# Mutating a nanobody against a Moraxellaceae DNA packaging protein

The target is a DNA packaging protein from Moraxellaceae, or possibly one domain of it: MISPEITLDEVKKSLAITHTANDDYILSLIPTAIQHVEDDIDRPLNDAICLTADGETKLPLRQAILMMVGTLYDQRTSQQVERIYDNPAYARLTAKYRRMGV

The starting nanobody, numbered sequentially rather than by an antibody scheme, is: QVQLVETGGGSVQAGDSLTLSCAASERFLGVIEIGWYRQVPGKEREPVAALNSYDPKINYADSVEGRFTISRDNAKNTMYLRMSSLKPEDTAVYYCAAEVYNRGGEKYSYWGQGTQVTVSS

Structure prediction before any mutation:
């Protein structure tokens, strides 16, 4: 995709952030969050199984990315969040897309 | 090693329309700014139409606003510039470019090779 799959505005809405102080940091986390999701499912998000017919990332994976950005953001700005892998919602969002083996 | 490839340039007459395409070899995941730029020989490269992630609206140069429209096709990993009501002053080399965060969180800029647009009176 030549344009970003997950926008800064989407992330800020998901995290209820209304100020701009961390915008550059949040933007830098998006590719890192995507990398984590790709590693967790052991496949790239441009794999056809991850995409709608229109070339968009399927909604469960979009939500997993948003959760991962939130986890990474809270880890820097809060002491509360480091355990996304303990969250069964994250596991359910990604389970269909995981590649067997490794 | 992302590659951007512009196509669709050419020679047209004033008042005509032309659509430029920019195909990327890979998806960009953290876009800071992406869009179209142009350069007339002997002058500095100038922005034409760009999307900046810090401001969600598309920023058009005053000289092209209302005449040019940026769009994209995510399935083809391609961005477009539809140019209508072309004027001789639109004659330039047009580039697509992106400033992004890569997977390691580092900033990189990617530029296409450019495509010539020539508008005759």
């Amino acid at each position: 995709m030549i344009s970003p799959e997950i926008t800064l505005d989407e992330v800020k809405k998901s995290l209820a952030i209304t100020h701009t102080a961390n915008d550059d940091y949040i933007l830098s986390l998006i590719p890192t969050a995507i990398q984590h999701v790709e590693d967790d499912i052991d496949r790239p998000l441009n794999d056809a199984i991850c995409l709608t017919a229109d070339g968009e990332t399927k909604l469960p994976l979009r939500q997993a990315i948003l959760m991962m950005v939130g986890t990474l953001y809270d880890q820097r700005t809060s002491q509360q969040v480091e355990r996304i892998y303990d969250n069964p919602a994250y596991a359910r969002l990604t389970a269909k897309y995981r590649r067997m083996g490794v | 090693q992302v590659q951007l490839v512009e196509t669709g340039g050419g020679s047209v007459q004033a008042g005509d329309s032309l659509t430029l395409s920019c195909a990327a070899s890979e998806r960009f995941l953290g876009v800071i700014e992406i869009g179209w730029y142009r350069q007339v020989p002997g002058k500095e490269r100038e922005p034409v139409a760009a999307l900046n992630s810090y401001d969600p609206k598309i920023n058009y140069a005053d000289s092209v606003e209302g005449r040019f429209t940026i769009s994209r096709d995510n399935a083809k990993n391609t961005m477009y510039l539809r140019m209508s009501s072309l004027k001789p002053e639109d004659t330039a080399v047009y580039y697509c470019a992106a400033e992004v965060y890569n997977r390691g969180g580092e900033k990189y800029s990617y530029w296409g090779q450019g495509t010539q647009v020539t508008v005759s009176s």

All structures and binding outcomes here are computational predictions, and none has been measured.

## Leu29 to Phe and Tyr54 to Trp

The binder's Leu29, in CDR1, rests against target Pro31 and Ile34. Its Tyr54, in CDR2, contacts target Leu8, Asp23 and Leu27 and hydrogen-bonds to Asp24.

With both enlarged, the variant is expected to be a weaker binder, so the starting design remains the parent. No reliable pose emerges. Crowding is possible, but there are no contacts to explain the result.

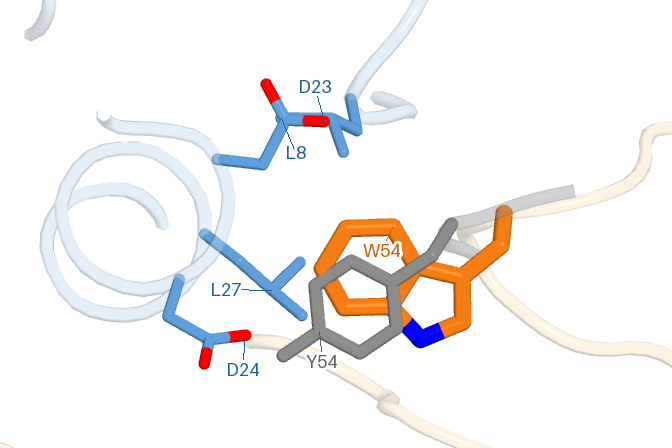
Tyr54 to Trp, with the old side chain in gray, the new in orange, and target Leu8, Asp23, Asp24 and Leu27 in blue. Dashes in these pictures mark polar contacts in a single prediction; a bond that most other predictions lack is treated as absent in the text.

## Tyr101 to Trp

In CDR3, Tyr101 lies on target Leu27 and Ser28 and hydrogen-bonds to Asp24.

Predicted binding is about the same with Trp, and the parent stays. The pose shifts, and the larger ring reaches target Pro31 but gives up the hydrogen bond. Gains and losses may simply cancel.

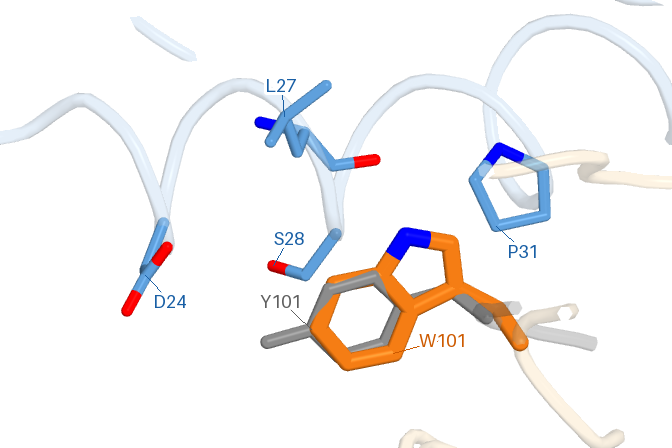
Tyr101 to Trp beside target Asp24, Leu27, Ser28 and Pro31.

## Phe28 to Ile and Val31 to Ile

Both CDR1 residues face the target's N-terminus, where Phe28 grazes Met1, Ser3 and Pro4, and Val31 rests on Pro4.

This variant is expected to be a stronger binder and becomes the parent. In a shifted pose, Ile28 makes a backbone hydrogen bond with target Met1, while Ile31 covers Ile2, Ser3 and Pro4. Binder Arg27 gains a salt bridge to target Glu38, and binder Ser53 a backbone bond to Leu8, although Leu29 and Ser53 lose some packing. A closer fit to the N-terminus probably helps, but neither mutation can be credited alone.

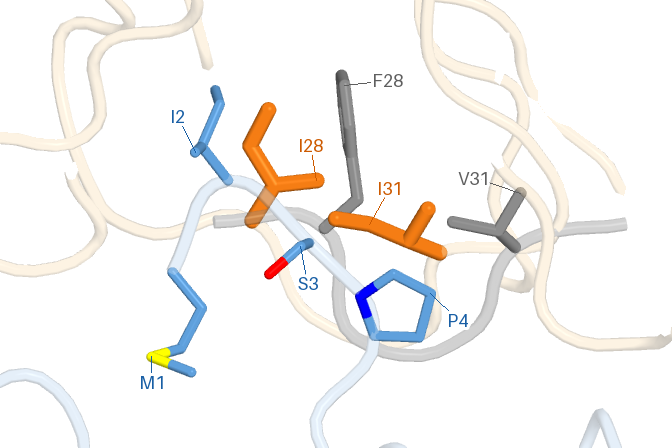
Phe28 to Ile and Val31 to Ile along target Met1 through Pro4.

## Ser53 to Ala

Ser53, in CDR2, now touches target Pro4 and shares a backbone hydrogen bond with Leu8.

The Ala variant is expected to bind about as well as the parent and is not kept. Both contacts survive, which suggests that the serine hydroxyl contributes little.

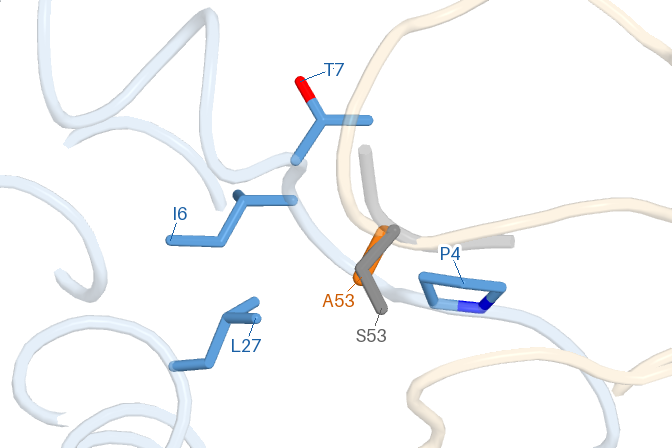
Ser53 to Ala near target Pro4, Ile6, Thr7 and Leu27.

## Leu29 to Gly and Arg103 to Met

In the parent, Leu29 only brushes target Glu5, Pro31, Ile34 and Gln35. Arg103, in CDR3, has no consistent partner.

The pair is expected to give a weaker binder and is dropped. Met103 settles against target Pro31, Thr32 and Gln35, but Gly29 makes no lasting contact and binder Arg27 leaves target Pro44. Glycine may loosen CDR1 enough to outweigh the new packing, though the two effects cannot be separated.

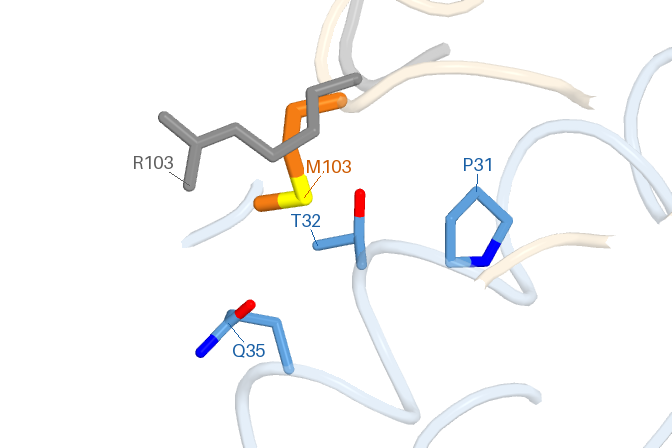
Arg103 to Met with target Pro31, Thr32 and Gln35.

## Ser53 to Ala and Arg103 to Leu

Binder Ser53 again starts against target Pro4 and Leu8, and Arg103 still lacks a steady contact.

The result is expected to be a stronger binder, and both mutations pass into the parent. Ala53 keeps the same partners, Leu103 meets target Pro31, and binder Leu29 regains target Ile34. Since Ala53 alone makes little difference, Leu103 is the likely source of the gain, plausibly because its nonpolar side chain suits the proline ring.

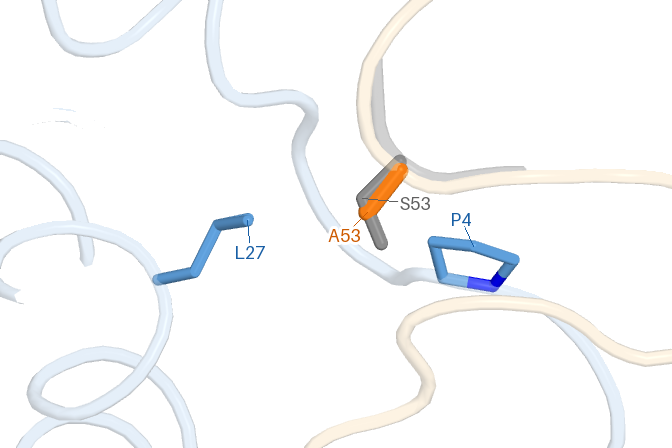
Ser53 to Ala beside target Pro4 and Leu27.

## Ile28 to Val and Leu29 to Ile

Within CDR1, Ile28 bonds through its backbone to target Met1, and Leu29 leans on target Ile34.

Expected binding is essentially unchanged, so the parent is retained. Val28 and Ile29 reproduce those contacts, suggesting that both sites tolerate these modest aliphatic swaps.

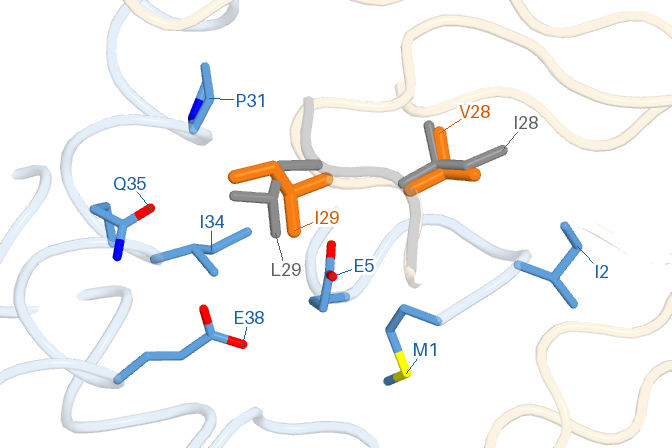
Ile28 to Val and Leu29 to Ile among target residues including Met1, Pro31 and Ile34.

## Ile31 to Val and Tyr101 to Arg

The binder's Ile31 spans target Ile2, Ser3 and Pro4, while its Tyr101 lies on Leu27 and Ser28 of a target helix.

This variant is expected to be a much weaker binder and is discarded. Val31 reaches only Pro4, and Arg101 trades the ring's packing for a salt bridge to target Asp24. In the binder framework, Arg72 loses Ile2 and Asn74 loses its bond to the Ser3 backbone. Thinner packing at two separate sites may explain the large drop.

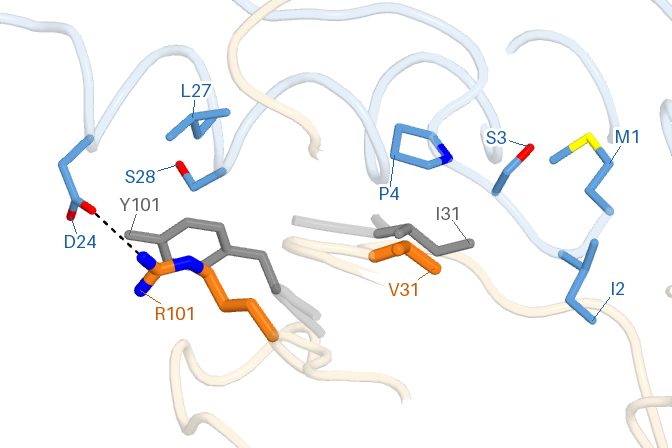
Ile31 to Val and Tyr101 to Arg with target Met1 through Pro4, Asp24, Leu27 and Ser28.

## Ile34 to Pro and Leu103 to Val

The binder's own Ile34, in CDR1, contacts target Ile2, and its Leu103 covers target Pro31.

A much weaker binder is expected, and the parent stands. Pro34 touches target Pro4 instead of Ile2, while binder Ile31 and Ala53 both lose Pro4. The shorter Val103 only skims target Pro31 and Thr32. Proline, which lacks a backbone NH, may distort the chain, but lost reach at 103 could matter too.

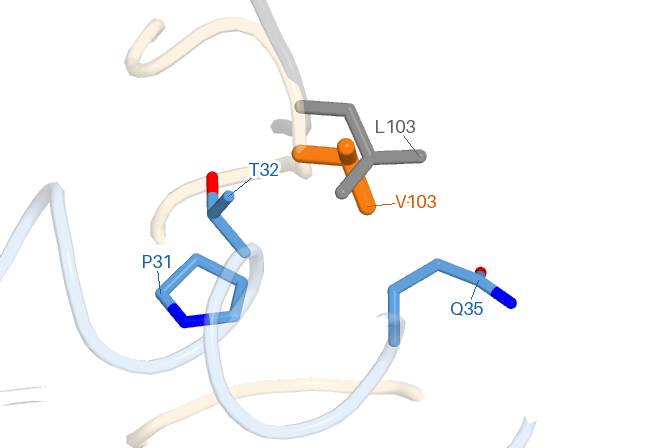
Leu103 to Val near target Pro31, Thr32 and Gln35.

## Tyr101 to Arg

Here Tyr101, the CDR3 ring lying over target Leu27 and Ser28, is mutated alone.

The variant is expected to be a weaker binder and is set aside. Arg101 forms a salt bridge with target Asp24 and keeps Ser28, but loses Leu27. Charged groups must shed water to pair, so the bridge may not repay the loss of the ring. The larger drop when Val31 is also present suggests that Ile31 matters in its own right.

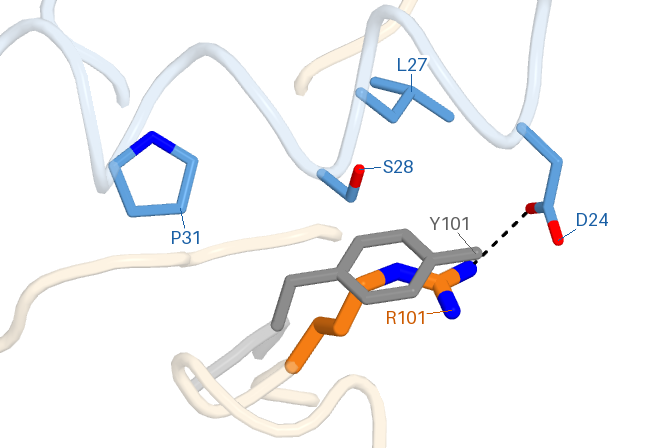
Tyr101 to Arg beside target Asp24, Leu27, Ser28 and Pro31.

## Ile31 to Leu

Binder Ile31 sits along target Ile2, Ser3 and Pro4. Leucine has the same atoms but branches farther from the backbone.

With Leu, the nanobody is expected to be a weaker binder, so Ile31 stays. The same target residues are touched, leaving the loss unexplained by contacts. The exact shape of isoleucine may fit better.

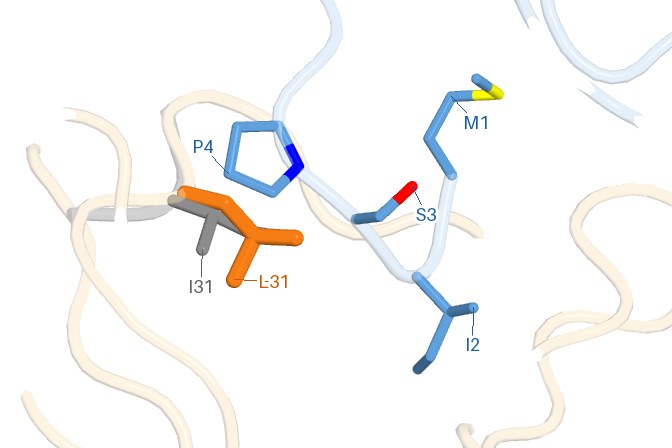
Ile31 to Leu along target Met1 through Pro4.

## Gly30 to Met and Leu103 to Ser

Both binder residues face target Pro31, with Gly30 of CDR1 just grazing it and Leu103 packed against it.

Together the mutations are expected to make a much weaker binder, and neither is kept. Met30 reaches target Leu27, Ile30 and Pro31, whereas Ser103 merely brushes Gln35. Binder Ala53 and Arg72 lose their packing on the target's N-terminal segment. Added bulk at 30, lost nonpolar surface at 103, or both could be responsible.

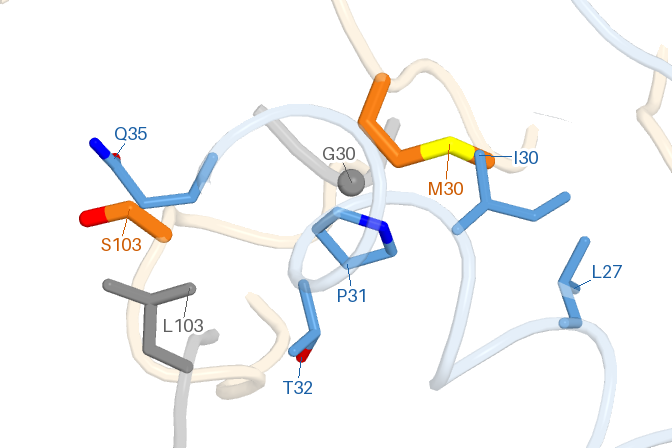
Gly30 to Met and Leu103 to Ser with target Leu27, Ile30, Pro31 and Gln35.

## Ile28 to Arg and Leu103 to Arg

The parent's Ile28 pairs its backbone with target Met1, and its Leu103 rests on target Pro31.

Carrying both arginines, the variant is expected to be a much weaker binder and is dropped. Its pose is too uncertain to assign contacts, so a penalty for replacing nonpolar side chains with charged ones is only a guess.

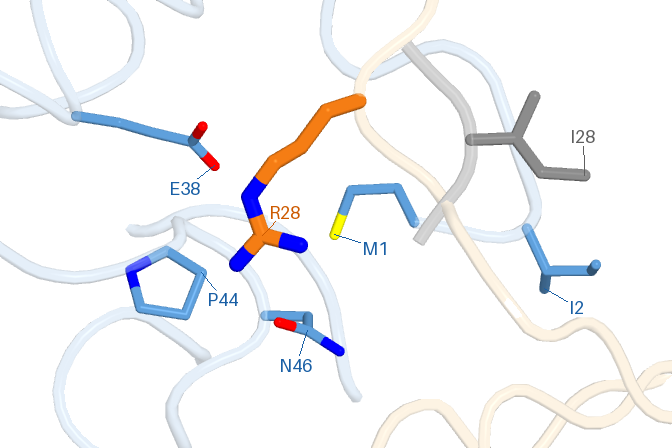
Ile28 to Arg, laid onto the parent's pose, near target Met1, Ile2, Glu38, Pro44 and Asn46.

## Tyr101 to Arg and Leu103 to Arg

These CDR3 residues line a helical face of the target, Tyr101 at Leu27 and Ser28, and Leu103 at Pro31.

The variant is expected to be a much weaker binder, leaving the parent in place. Arg101 keeps both partners and bridges to target Asp24, while Arg103 moves off Pro31 onto Thr32 and Gln35. Binder Leu29 also loses target Ile34. The drop exceeds that for Arg101 alone, again suggesting that position 103 prefers leucine to arginine.

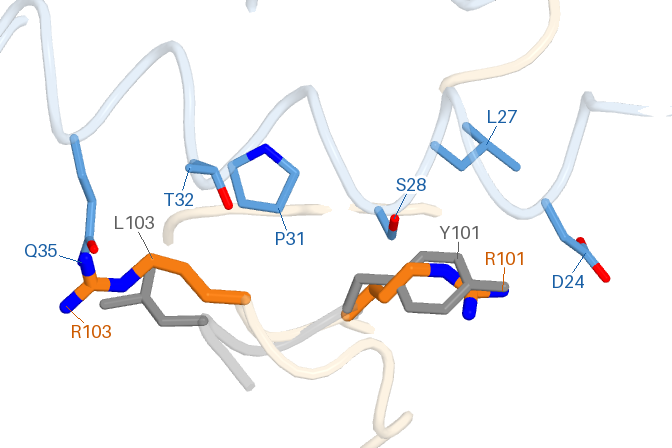
Tyr101 to Arg and Leu103 to Arg with target Asp24, Leu27, Ser28, Pro31, Thr32 and Gln35.

## Gly30 to Asp and Ala53 to Ser

Binder Gly30 lies at the edge of target Pro31, and Ala53 contacts target Pro4 and the Leu8 backbone.

This combination is expected to be a much weaker binder and is not adopted. No dependable pose is found. Because Ser and Ala perform alike at 53 in an earlier parent, Asp30 is the likelier cause, perhaps through placing a charged side chain in a tight, nonpolar space.

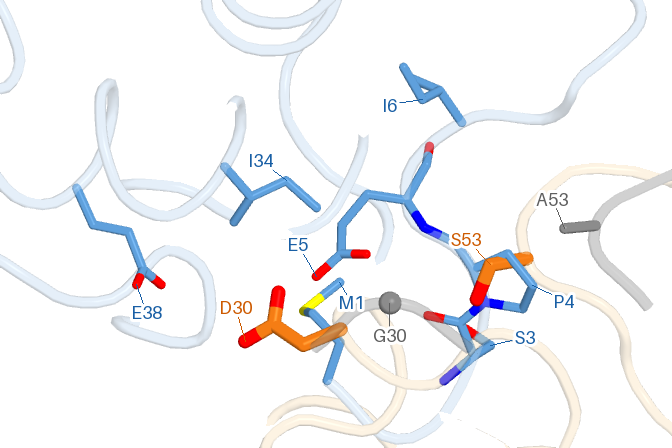
Gly30 to Asp and Ala53 to Ser, laid onto the parent's pose, with target residues including Pro4, Glu5, Ile34 and Glu38.

## Ile28 to Tyr and Leu103 to Ser

Binder Ile28 holds target Met1 by a backbone hydrogen bond, while Leu103 sits against target Pro31.

The prediction is for a much weaker binder, and the parent is unchanged. Tyr28 keeps the bond and adds packing on target Ile2. Ser103 leaves Pro31 and makes a backbone hydrogen bond to target Thr32. Framework Asn74 and Asn77 lose bonds to target Gly55 and Asn46, respectively. Losing Leu103 plausibly hurts, but Tyr28 may contribute.

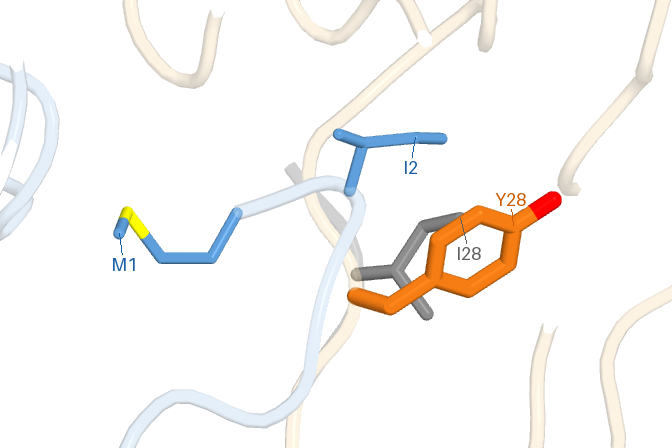
Ile28 to Tyr beside target Met1 and Ile2.

## Gly30 to Ala and Tyr101 to His

The binder's Gly30 scarcely meets target Pro31, and its Tyr101 covers target Leu27 and Ser28.

A much weaker binder is expected from this pair, which is discarded. Both new residues contact Pro31, and His101 keeps Leu27 and Ser28, so the contacts do not explain the drop. CDR1 may need a backbone shape that favors glycine, or the smaller, more polar histidine may replace tyrosine poorly.

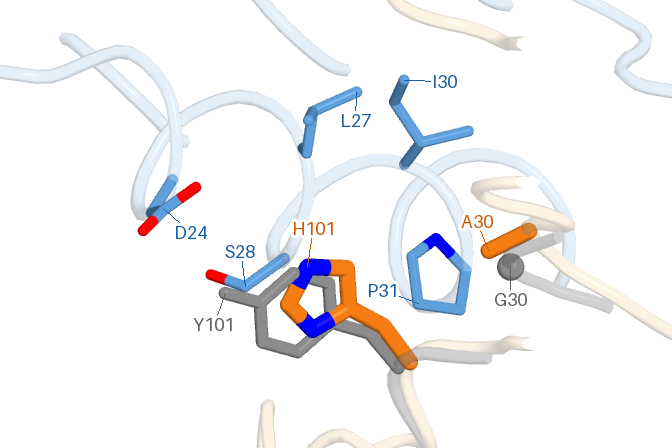
Gly30 to Ala and Tyr101 to His with target Asp24, Leu27, Ser28, Ile30 and Pro31.

## Ala53 to Ile

In CDR2, Ala53 touches target Pro4 and bonds through its backbone to Leu8.

The variant is expected to be a stronger binder and becomes the parent. Ile53 preserves both contacts and extends to target Thr7 and Leu27. Elsewhere, binder Lys107 gains a salt bridge to target Asp24, and binder Arg27 loses Asn46. Isoleucine probably fills space between the target's N-terminal segment and helix that Ser and Ala leave open.

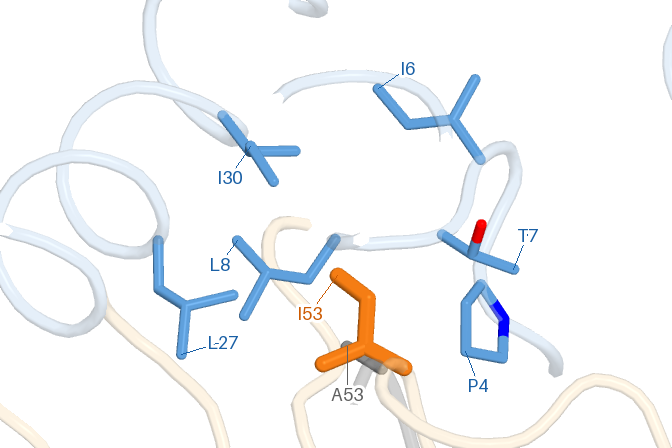
Ala53 to Ile among target Pro4, Ile6, Thr7, Leu8, Leu27 and Ile30.

## The resulting design

The best design overall carries Phe28 to Ile, Val31 to Ile, Ser53 to Ile and Arg103 to Leu. It is expected to be a much stronger binder than the starting nanobody, and its interface is modelled with confidence.

Its sequence is: QVQLVETGGGSVQAGDSLTLSCAASERILGIIEIGWYRQVPGKEREPVAALNIYDPKINYADSVEGRFTISRDNAKNTMYLRMSSLKPEDTAVYYCAAEVYNLGGEKYSYWGQGTQVTVSS

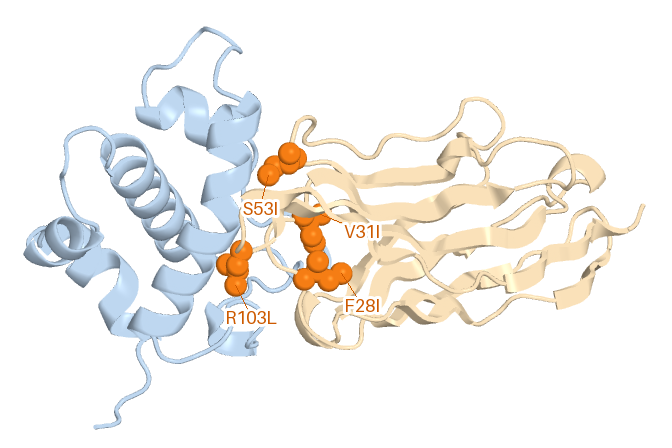
The whole complex, with the target in pale blue, the binder in pale orange, and side chains that differ from the start as orange spheres.

## What this target wants from a binder

The predictions favor a binder that holds both the target's N-terminal segment and its helical face around Leu27 and Pro31. Along the N-terminal segment, they prefer Ile at binder position 31 to Leu and apparently to Val, and Ile at 53 to Ala or Ser. Positions 28 and 53 supply backbone hydrogen bonds, with Ile or Val tolerated at 28. Binder Ile34 adds packing on target Ile2.

On the helical face, the predictions favor Tyr or Trp at binder position 101, Leu at 103, and Leu or Ile at 29, with Tyr54 retained against target Leu8 and Leu27. Binder Arg27 and Lys107 and framework Arg72, Asn74 and Asn77 provide salt bridges and hydrogen bonds, although no mutation tests them.

The predictions disfavor Arg at 101 or 103, even when it gains a salt bridge or new contacts. Replacing Gly30, shortening Leu103, or placing Pro at 34, Gly or Phe at 29, or Arg or Tyr at 28 also looks risky, but that evidence comes only from paired mutations. Overall, predicted binding is strongest with closely fitting nonpolar side chains that leave the surrounding hydrogen bonds intact.